Target, 2-phosphoglycerate kinase from Hyphomicrobiales (possibly one domain of it): MDQGLSGILIAGSSHVGKTTLAKRLAEALNLNMVSTDSLGRHPGRPWPSVRPPVVEYYRRLSPETIYWFLRVHHENMWPGLKRMIDGEIEARKPFVLEGSALRPEFIAPLVSETLVGICLHADTDFLRERMRAEAGYLQAGEGHRDMFDAFIERSLRDNAEMHKAARENELRIVDVADPHAVNNLFDELVRRGPSLSSARG

Starting minibinder, 77 residues: SIKEALEDLSEMIDERKDKEEILKALKKILKKFGIDDPQLKRMIKDVSNLNFDDEDARKEVLHYLVRIAEKIAEKQQ

A model of the two together, with the target as the first chain:
Amino acid sequence: MDQGLSGILIAGSSHVGKTTLAKRLAEALNLNMVSTDSLGRHPGRPWPSVRPPVVEYYRRLSPETIYWFLRVHHENMWPGLKRMIDGEIEARKPFVLEGSALRPEFIAPLVSETLVGICLHADTDFLRERMRAEAGYLQAGEGHRDMFDAFIERSLRDNAEMHKAARENELRIVDVADPHAVNNLFDELVRRGPSLSSARG
Amino acid sequence: SIKEALEDLSEMIDERKDKEEILKALKKILKKFGIDDPQLKRMIKDVSNLNFDDEDARKEVLHYLVRIAEKIAEKQQ
């Protein structure tokens, strides 16, 4: 029996490749790629350019404060994200939603036969090198490197915390450094197809 | 209750924008309810050292602090 997808939720910390996978799936399956632009902002990557409040944020706050603020931001986003998910399901619009605020403990209870939840994870060194390459870390001045390191440390901690939470909540984990794992996930989801294109039975 | 006091502080953040007044009120609430958490003290100190002109950024950071105070108070009950 072919069981089409009502939606795909993609969790993971910054730079694990959530957006790339979401775009590939949306194109292959003709999914609605849900935008979270309306849900407020949090300081993102401090490159290639950065506004003064973001500079103050990463330079003045301790690593622990930065991480706690990220977690609170995700908690604050969740009610809005949940409403978006519920709305897409109610409207019977097959969708993909990715985001760092889709924490495993938030989304695992929503996983069902037709709503797939996945946590993308990456090795610490893999993520560090990816972020440093994107930032131009080796060419940056010392003061910029400190700010970049604050963001990178936050992101590496979040990658580890997401992995732990995914294991604790039995959410599927995919190692993005393993192209076979990512390609196998992609092929599996494409074969299932969206729920609106098939009879449910 | 500490939850009510922190909710009132959240309203003050939305209605007032003076960081020093908000941080003083938060410290007073924490003292009144016996919350002595070194990590929270560190976060308050970090925020006191921020020099933002951006009102939206300032409000957001202060709301994060209040939420964290709520979480820590819940753990200590």

The target site is mostly helical, with exposed aromatics (Y57, W68, F69), acidic residues (E56, E64, E75) and loop residues including R41, H42, L61 and S62. The binder meets it with helix 3, helix 4 and the loop between them. All structures and binding outcomes here come from computation rather than measurement.

## Design 1

Q: What does Y64N, in binder helix 4, do to the starting design?

A: It is predicted to impair binding severely. The tyrosine hydrogen-bonds to target H42 and H73 and rests against both, as well as F69 and V72. Asparagine keeps only the F69 and V72 contacts, probably being too short to reach the histidines.

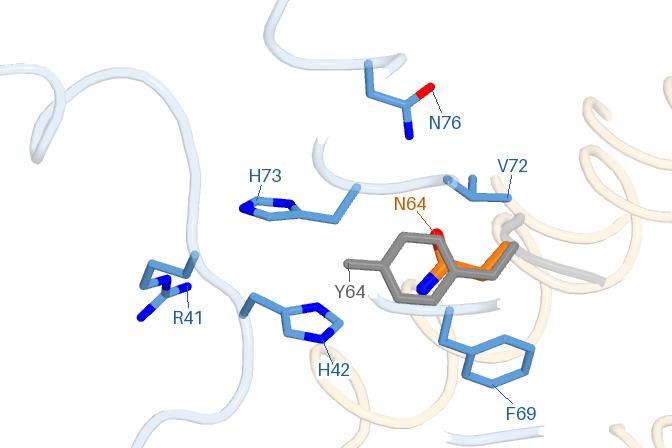
Y64N near target H42, F69, V72 and H73, with the old side chain gray, the new one orange and target residues blue. In every panel, a dashed line is a polar contact in that particular model; only those that persist from model to model count as bonds in the text.

## Design 2

Q: How does L50Y, in the binder's loop, fare?

A: It underperforms badly in silico. Leucine lies against target E56, R60 and L61, whereas tyrosine trades L61 for Y57. Binder N51 also loses its backbone hydrogen bond to target E56, and binder F52 leaves target P53, suggesting that the ring displaces the loop.

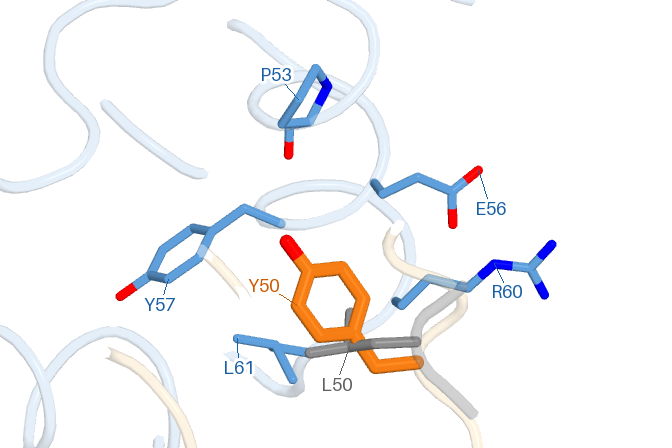
L50Y beside target E56, Y57, R60 and L61.

## Design 3

Q: What follows from pairing V61L with K71E in helix 4?

A: The pair is expected to hurt. Leucine keeps valine's contact with target F69 and adds Y57. Glutamate, however, gives up the lysine's packing on target W68 and replaces its salt bridge to E75 with like charges close together. Repulsion is a plausible cause, though neither change is tested alone.

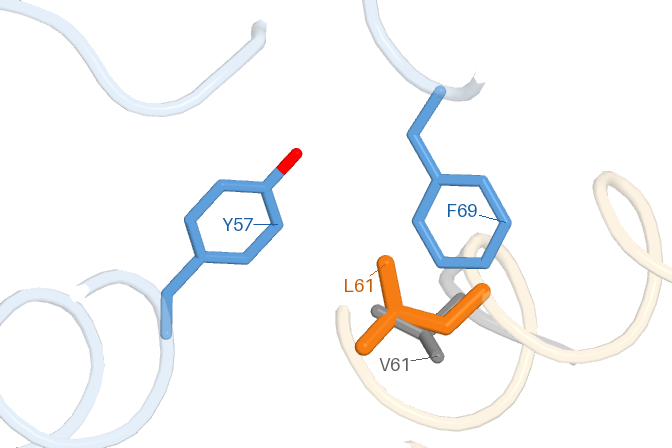
V61L with target Y57 and F69.

## Design 4

Q: How do L50G in the loop and E60L in helix 4 compare with the best design so far?

A: This design is far inferior by the score. Glycine has no side chain to cover target E56, R60 and L61, and the binder adopts a different pose. Binder E60 only grazes target R41, H42 and H73, and its replacement makes no lasting contact, so L50G is the likelier cause.

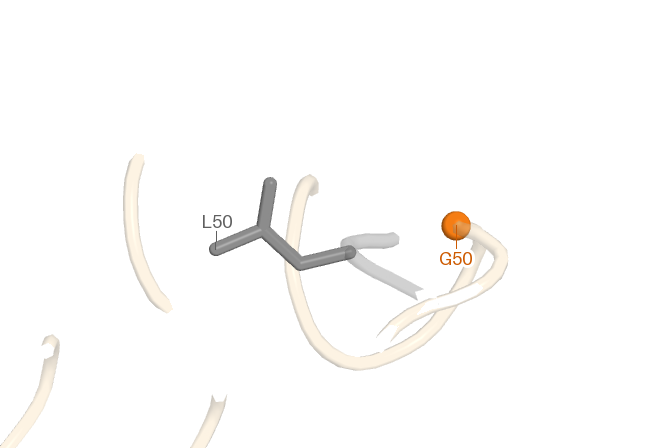
L50G, with the old binder laid onto the new pose and no target residue close enough to draw.

## Design 5

Q: What is the effect of L50F?

A: It is predicted to diminish binding sharply. Phenylalanine touches target E56 and R60 but misses L61, and binder N51 and F52 lose the same contacts as with tyrosine. Binder Y64 also loses its hydrogen bond to target H73. The trouble seems to be the rigid ring, with or without a hydroxyl.

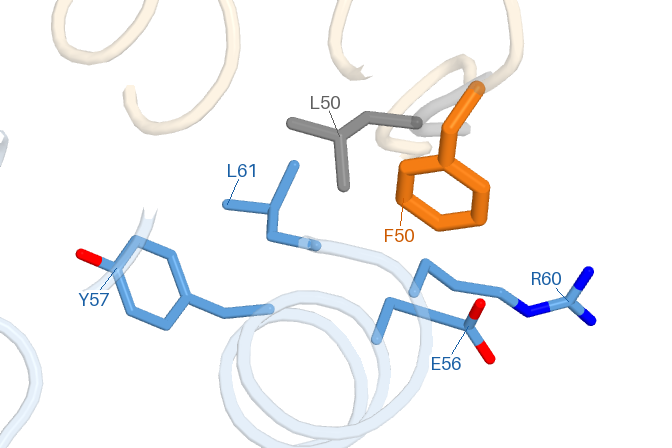
L50F among target E56, Y57, R60 and L61.

## Design 6

Q: What happens with Q39R and M43P in helix 3?

A: Predicted binding is about unchanged. Position 39 switches from target E64 to W68, while proline keeps methionine's contact with W68 but loses T65. New contacts, from binder R42 to target S62 and binder A57 to target P53, may offset the losses. The starting design remains the best so far.

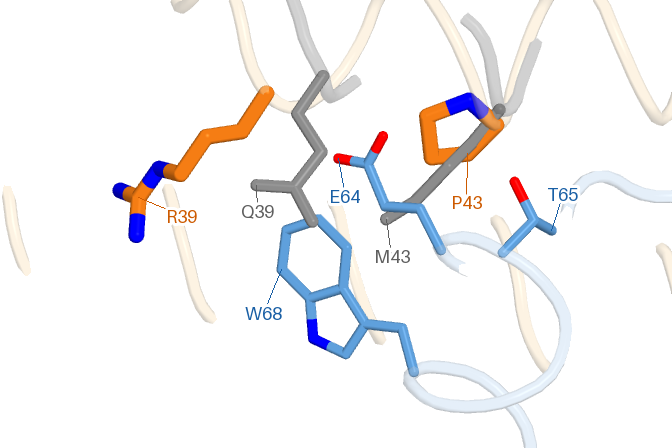
Q39R and M43P near target E64, T65 and W68.

## Design 7

Q: What happens with Q39L and D46E in helix 3?

A: Together they are predicted to boost binding. Leucine sits against target E64, as glutamine did. Glutamate preserves aspartate's hydrogen bonds to target S62, including its backbone, and T65, while its packing shifts from L61 and T65 to S62. The longer acid may reach these donors more comfortably, but the credit cannot be divided. Both changes are carried forward in the new best design so far.

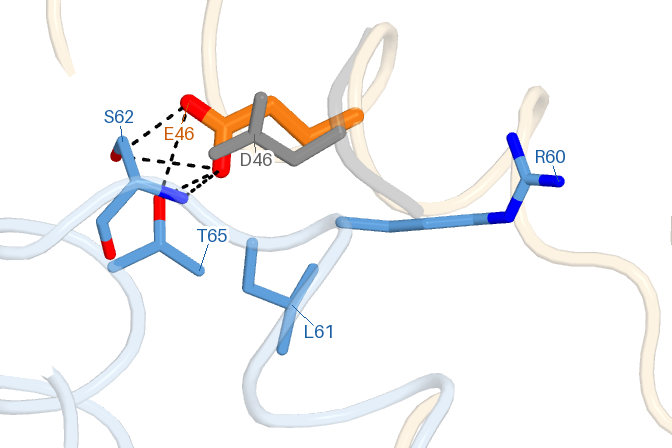
D46E beside target R60, L61, S62 and T65.

## Design 8

Q: How does the design respond to E46K and N49Q, both in helix 3?

A: They are expected to hurt greatly. No reliable pose emerges, so the new contacts cannot be read. Binder N49 only brushes target R60, whereas E46 accepts hydrogen bonds from target S62 and T65, a job lysine cannot do.

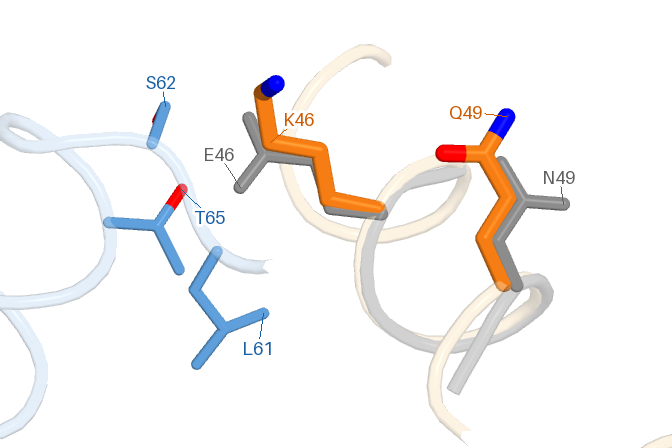
E46K and N49Q laid onto the earlier design's pose, near target L61, S62 and T65.

## Design 9

Q: What comes of L50Q in the loop with I68H in helix 4?

A: The pair underperforms by a wide margin in silico. Glutamine keeps target R60 but loses L61, and histidine keeps target V72 but loses F69. The loop rearranges its contacts, with binder F52 leaving target P53 and E56 for L61. Both changes put polar groups on greasy surface, so either could be responsible.

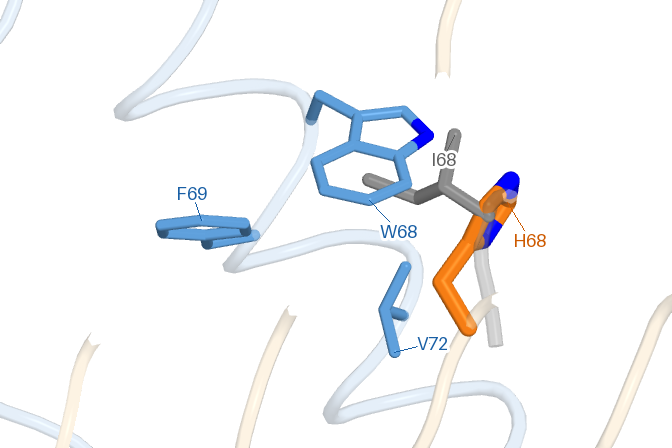
I68H with target W68, F69 and V72.

## Design 10

Q: How do L39A in helix 3 and Y64Q in helix 4 perform?

A: They are predicted to impair binding heavily. Alanine loses touch with target E64. Glutamine still lies against target F69 and H73 but lacks tyrosine's hydrogen bonds to H42 and H73. This echoes Y64N, although L39A may contribute.

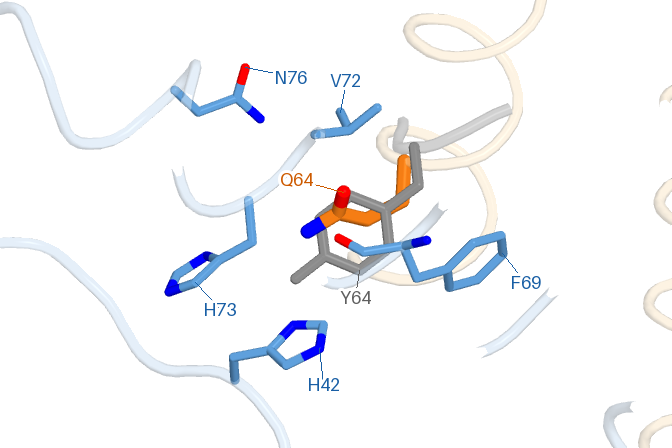
Y64Q near target H42, F69, V72 and H73.

## Design 11

Q: What does E46K do by itself?

A: A large drop in binding is predicted. Again no trustworthy pose is found, so E46K is enough without N49Q. The backbone NH and hydroxyls around target S62 and T65 appear to need an acceptor, which aspartate and glutamate both supply.

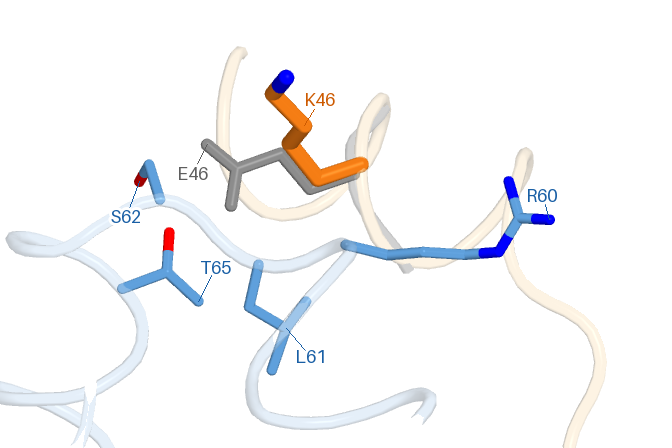
E46K laid onto the earlier design's pose, near target R60, L61, S62 and T65.

## Design 12

Q: What is the outcome of L65H in helix 4?

A: It is markedly inferior by the score. Histidine touches target F69 just as leucine does, so that contact does not explain the result. Elsewhere, binder Y64 loses its hydrogen bond to target H73 and binder F52 leaves target E56. A polar ring here may disturb how helix 4 sits.

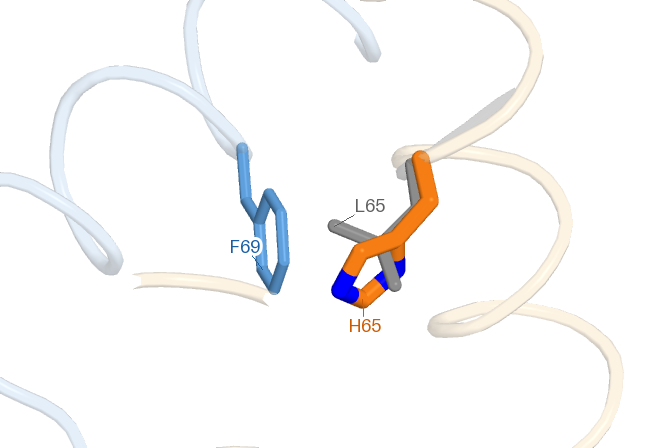
L65H against target F69.

## Design 13

Q: How does R42Q in helix 3 fare?

A: It is expected neither to help nor to hurt. Arginine has no stable target contact in the best design so far, and glutamine only skims target S62. The position seems peripheral, and the change is not kept.

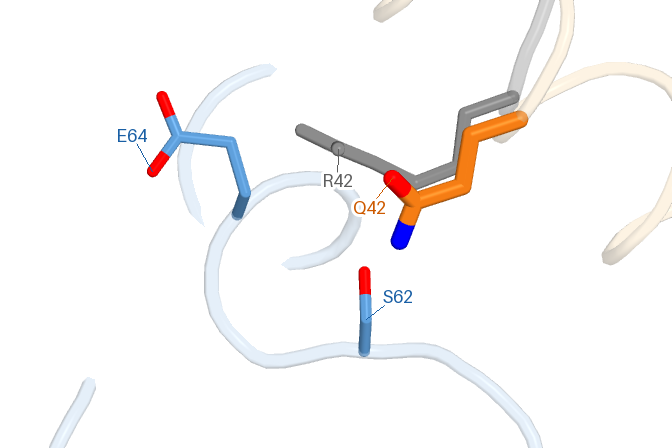
R42Q near target S62 and E64.

## Design 14

Q: What is the effect of I68Y in helix 4?

A: It outperforms the best design so far in silico. Isoleucine contacts target F69 and V72, while tyrosine keeps V72 and exchanges F69 for W68. Binder M43 now reaches target F69 as binder V61 leaves it, and binder A57 and R67 gain packing on target P53 and E75, respectively. The broad ring probably suits the exposed tryptophan. I68Y is carried forward with Q39L and D46E.

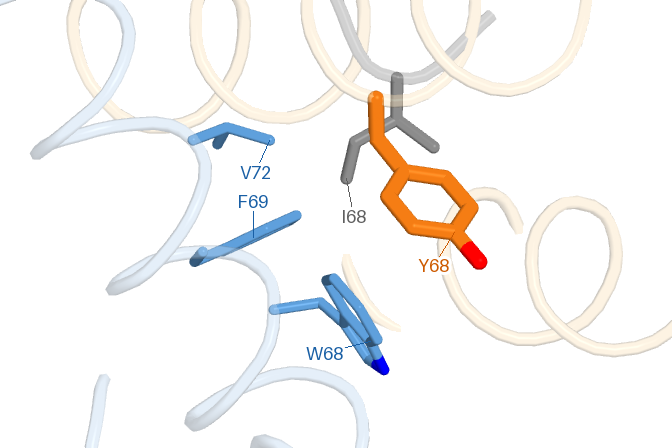
I68Y with target W68, F69 and V72.

## Design 15

Q: What does L50M do in the loop?

A: It performs about the same in silico. Methionine retains leucine's contacts with target E56, R60 and L61. A flexible, nonpolar chain apparently fits where the aromatic rings do not. Leucine stays.

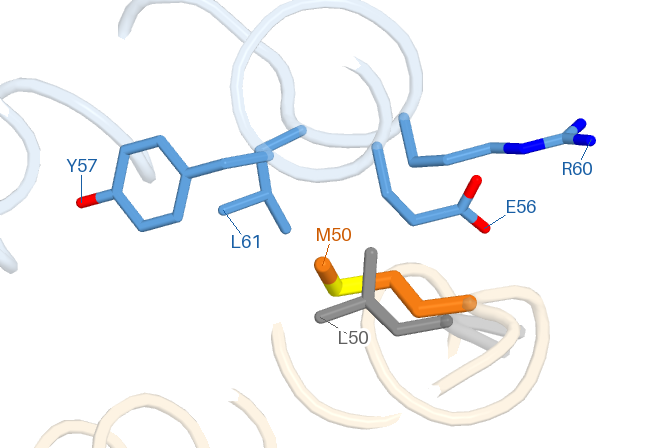
L50M among target E56, Y57, R60 and L61.

## Design 16

Q: What follows from E60Y in helix 4?

A: The design is roughly level by the score. Tyrosine leans on target R41, as glutamate now does. Binder Y64 loses its hydrogen bond to target H42 at no clear cost, so that bond alone may be dispensable. The change is not adopted.

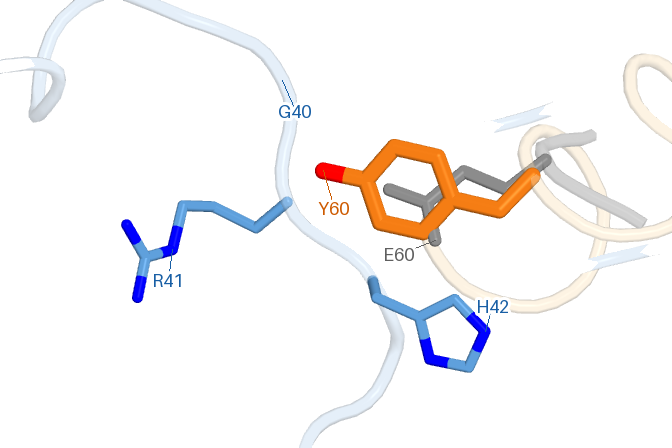
E60Y beside target G40, R41 and H42.

## Design 17

Q: How do V61A and L65N in helix 4 perform together?

A: They are predicted to diminish binding substantially. Alanine loses valine's contact with target Y57, and position 65 only grazes target F69 before and after. Binder M43 and K71 both leave target W68, and binder Y64 loses its hydrogen bond to target H73. Less hydrophobic bulk may loosen the helix's seating, though the two effects cannot be separated.

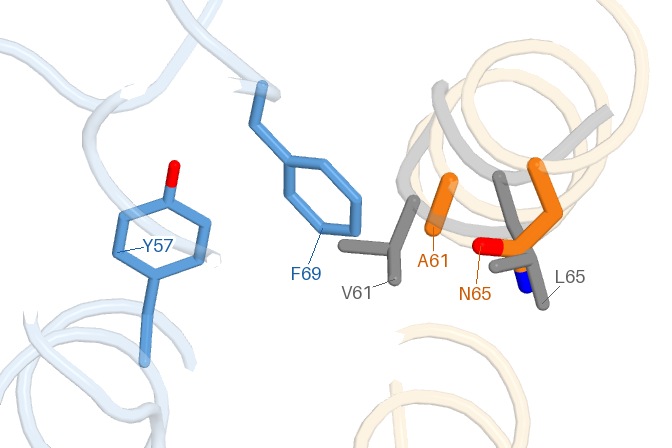
V61A and L65N near target Y57 and F69.

## Design 18

Q: What comes of M43Y in helix 3 with D54M in the loop?

A: The combination is expected to hurt badly. It yields no dependable pose. Binder M43 had nestled among target T65, W68 and F69, where tyrosine may be too bulky, and binder D54 had touched target P53. Either change could be the cause.

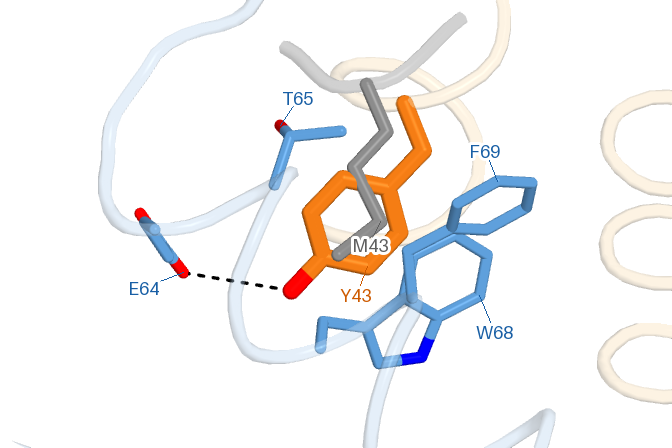
M43Y near target E64, T65, W68 and F69.

## The overall best

Design 14 is the best overall. It carries Q39L, D46E and I68Y, is superior to the start by the score, and has a confidently predicted interface.

Final sequence: SIKEALEDLSEMIDERKDKEEILKALKKILKKFGIDDPLLKRMIKEVSNLNFDDEDARKEVLHYLVRYAEKIAEKQQ

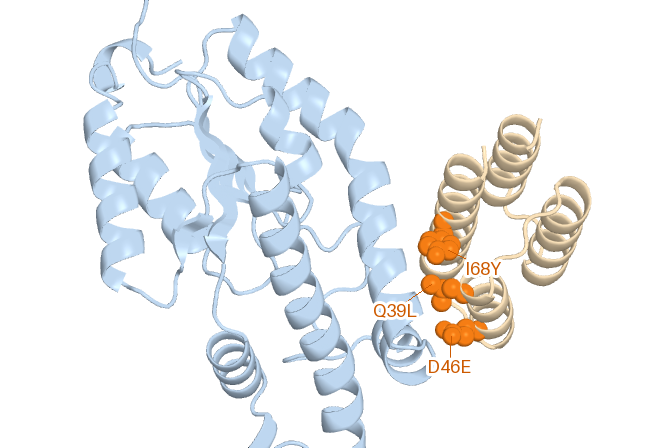
The final complex, with the target pale blue, the binder pale orange and side chains that differ from the start as orange spheres.

## What this target wants

The predictions favor an acid at binder position 46 to accept hydrogen bonds from target S62 and T65, with glutamate doing best alongside L39. They favor leucine or methionine at 50, against target E56, R60 and L61. Tyrosine is preferred at 64, spanning target H42, F69, V72 and H73, and at 68, over target W68 and V72.

Around these, the best design keeps nonpolar binder residues M43, V47, V61 and L65 near the target's aromatics, and binder R67 and K71 paired with target E75. Binder positions 42 and 60 tolerate the single changes tried there.

The predictions argue against lysine at 46, aromatic rings at 50, amide side chains at 64 and histidine at 65. Paired changes also caution, less firmly, against glycine or glutamine at 50, tyrosine at 43, reduced hydrophobic bulk at 61 and 65, and an acid at 71 facing target E75.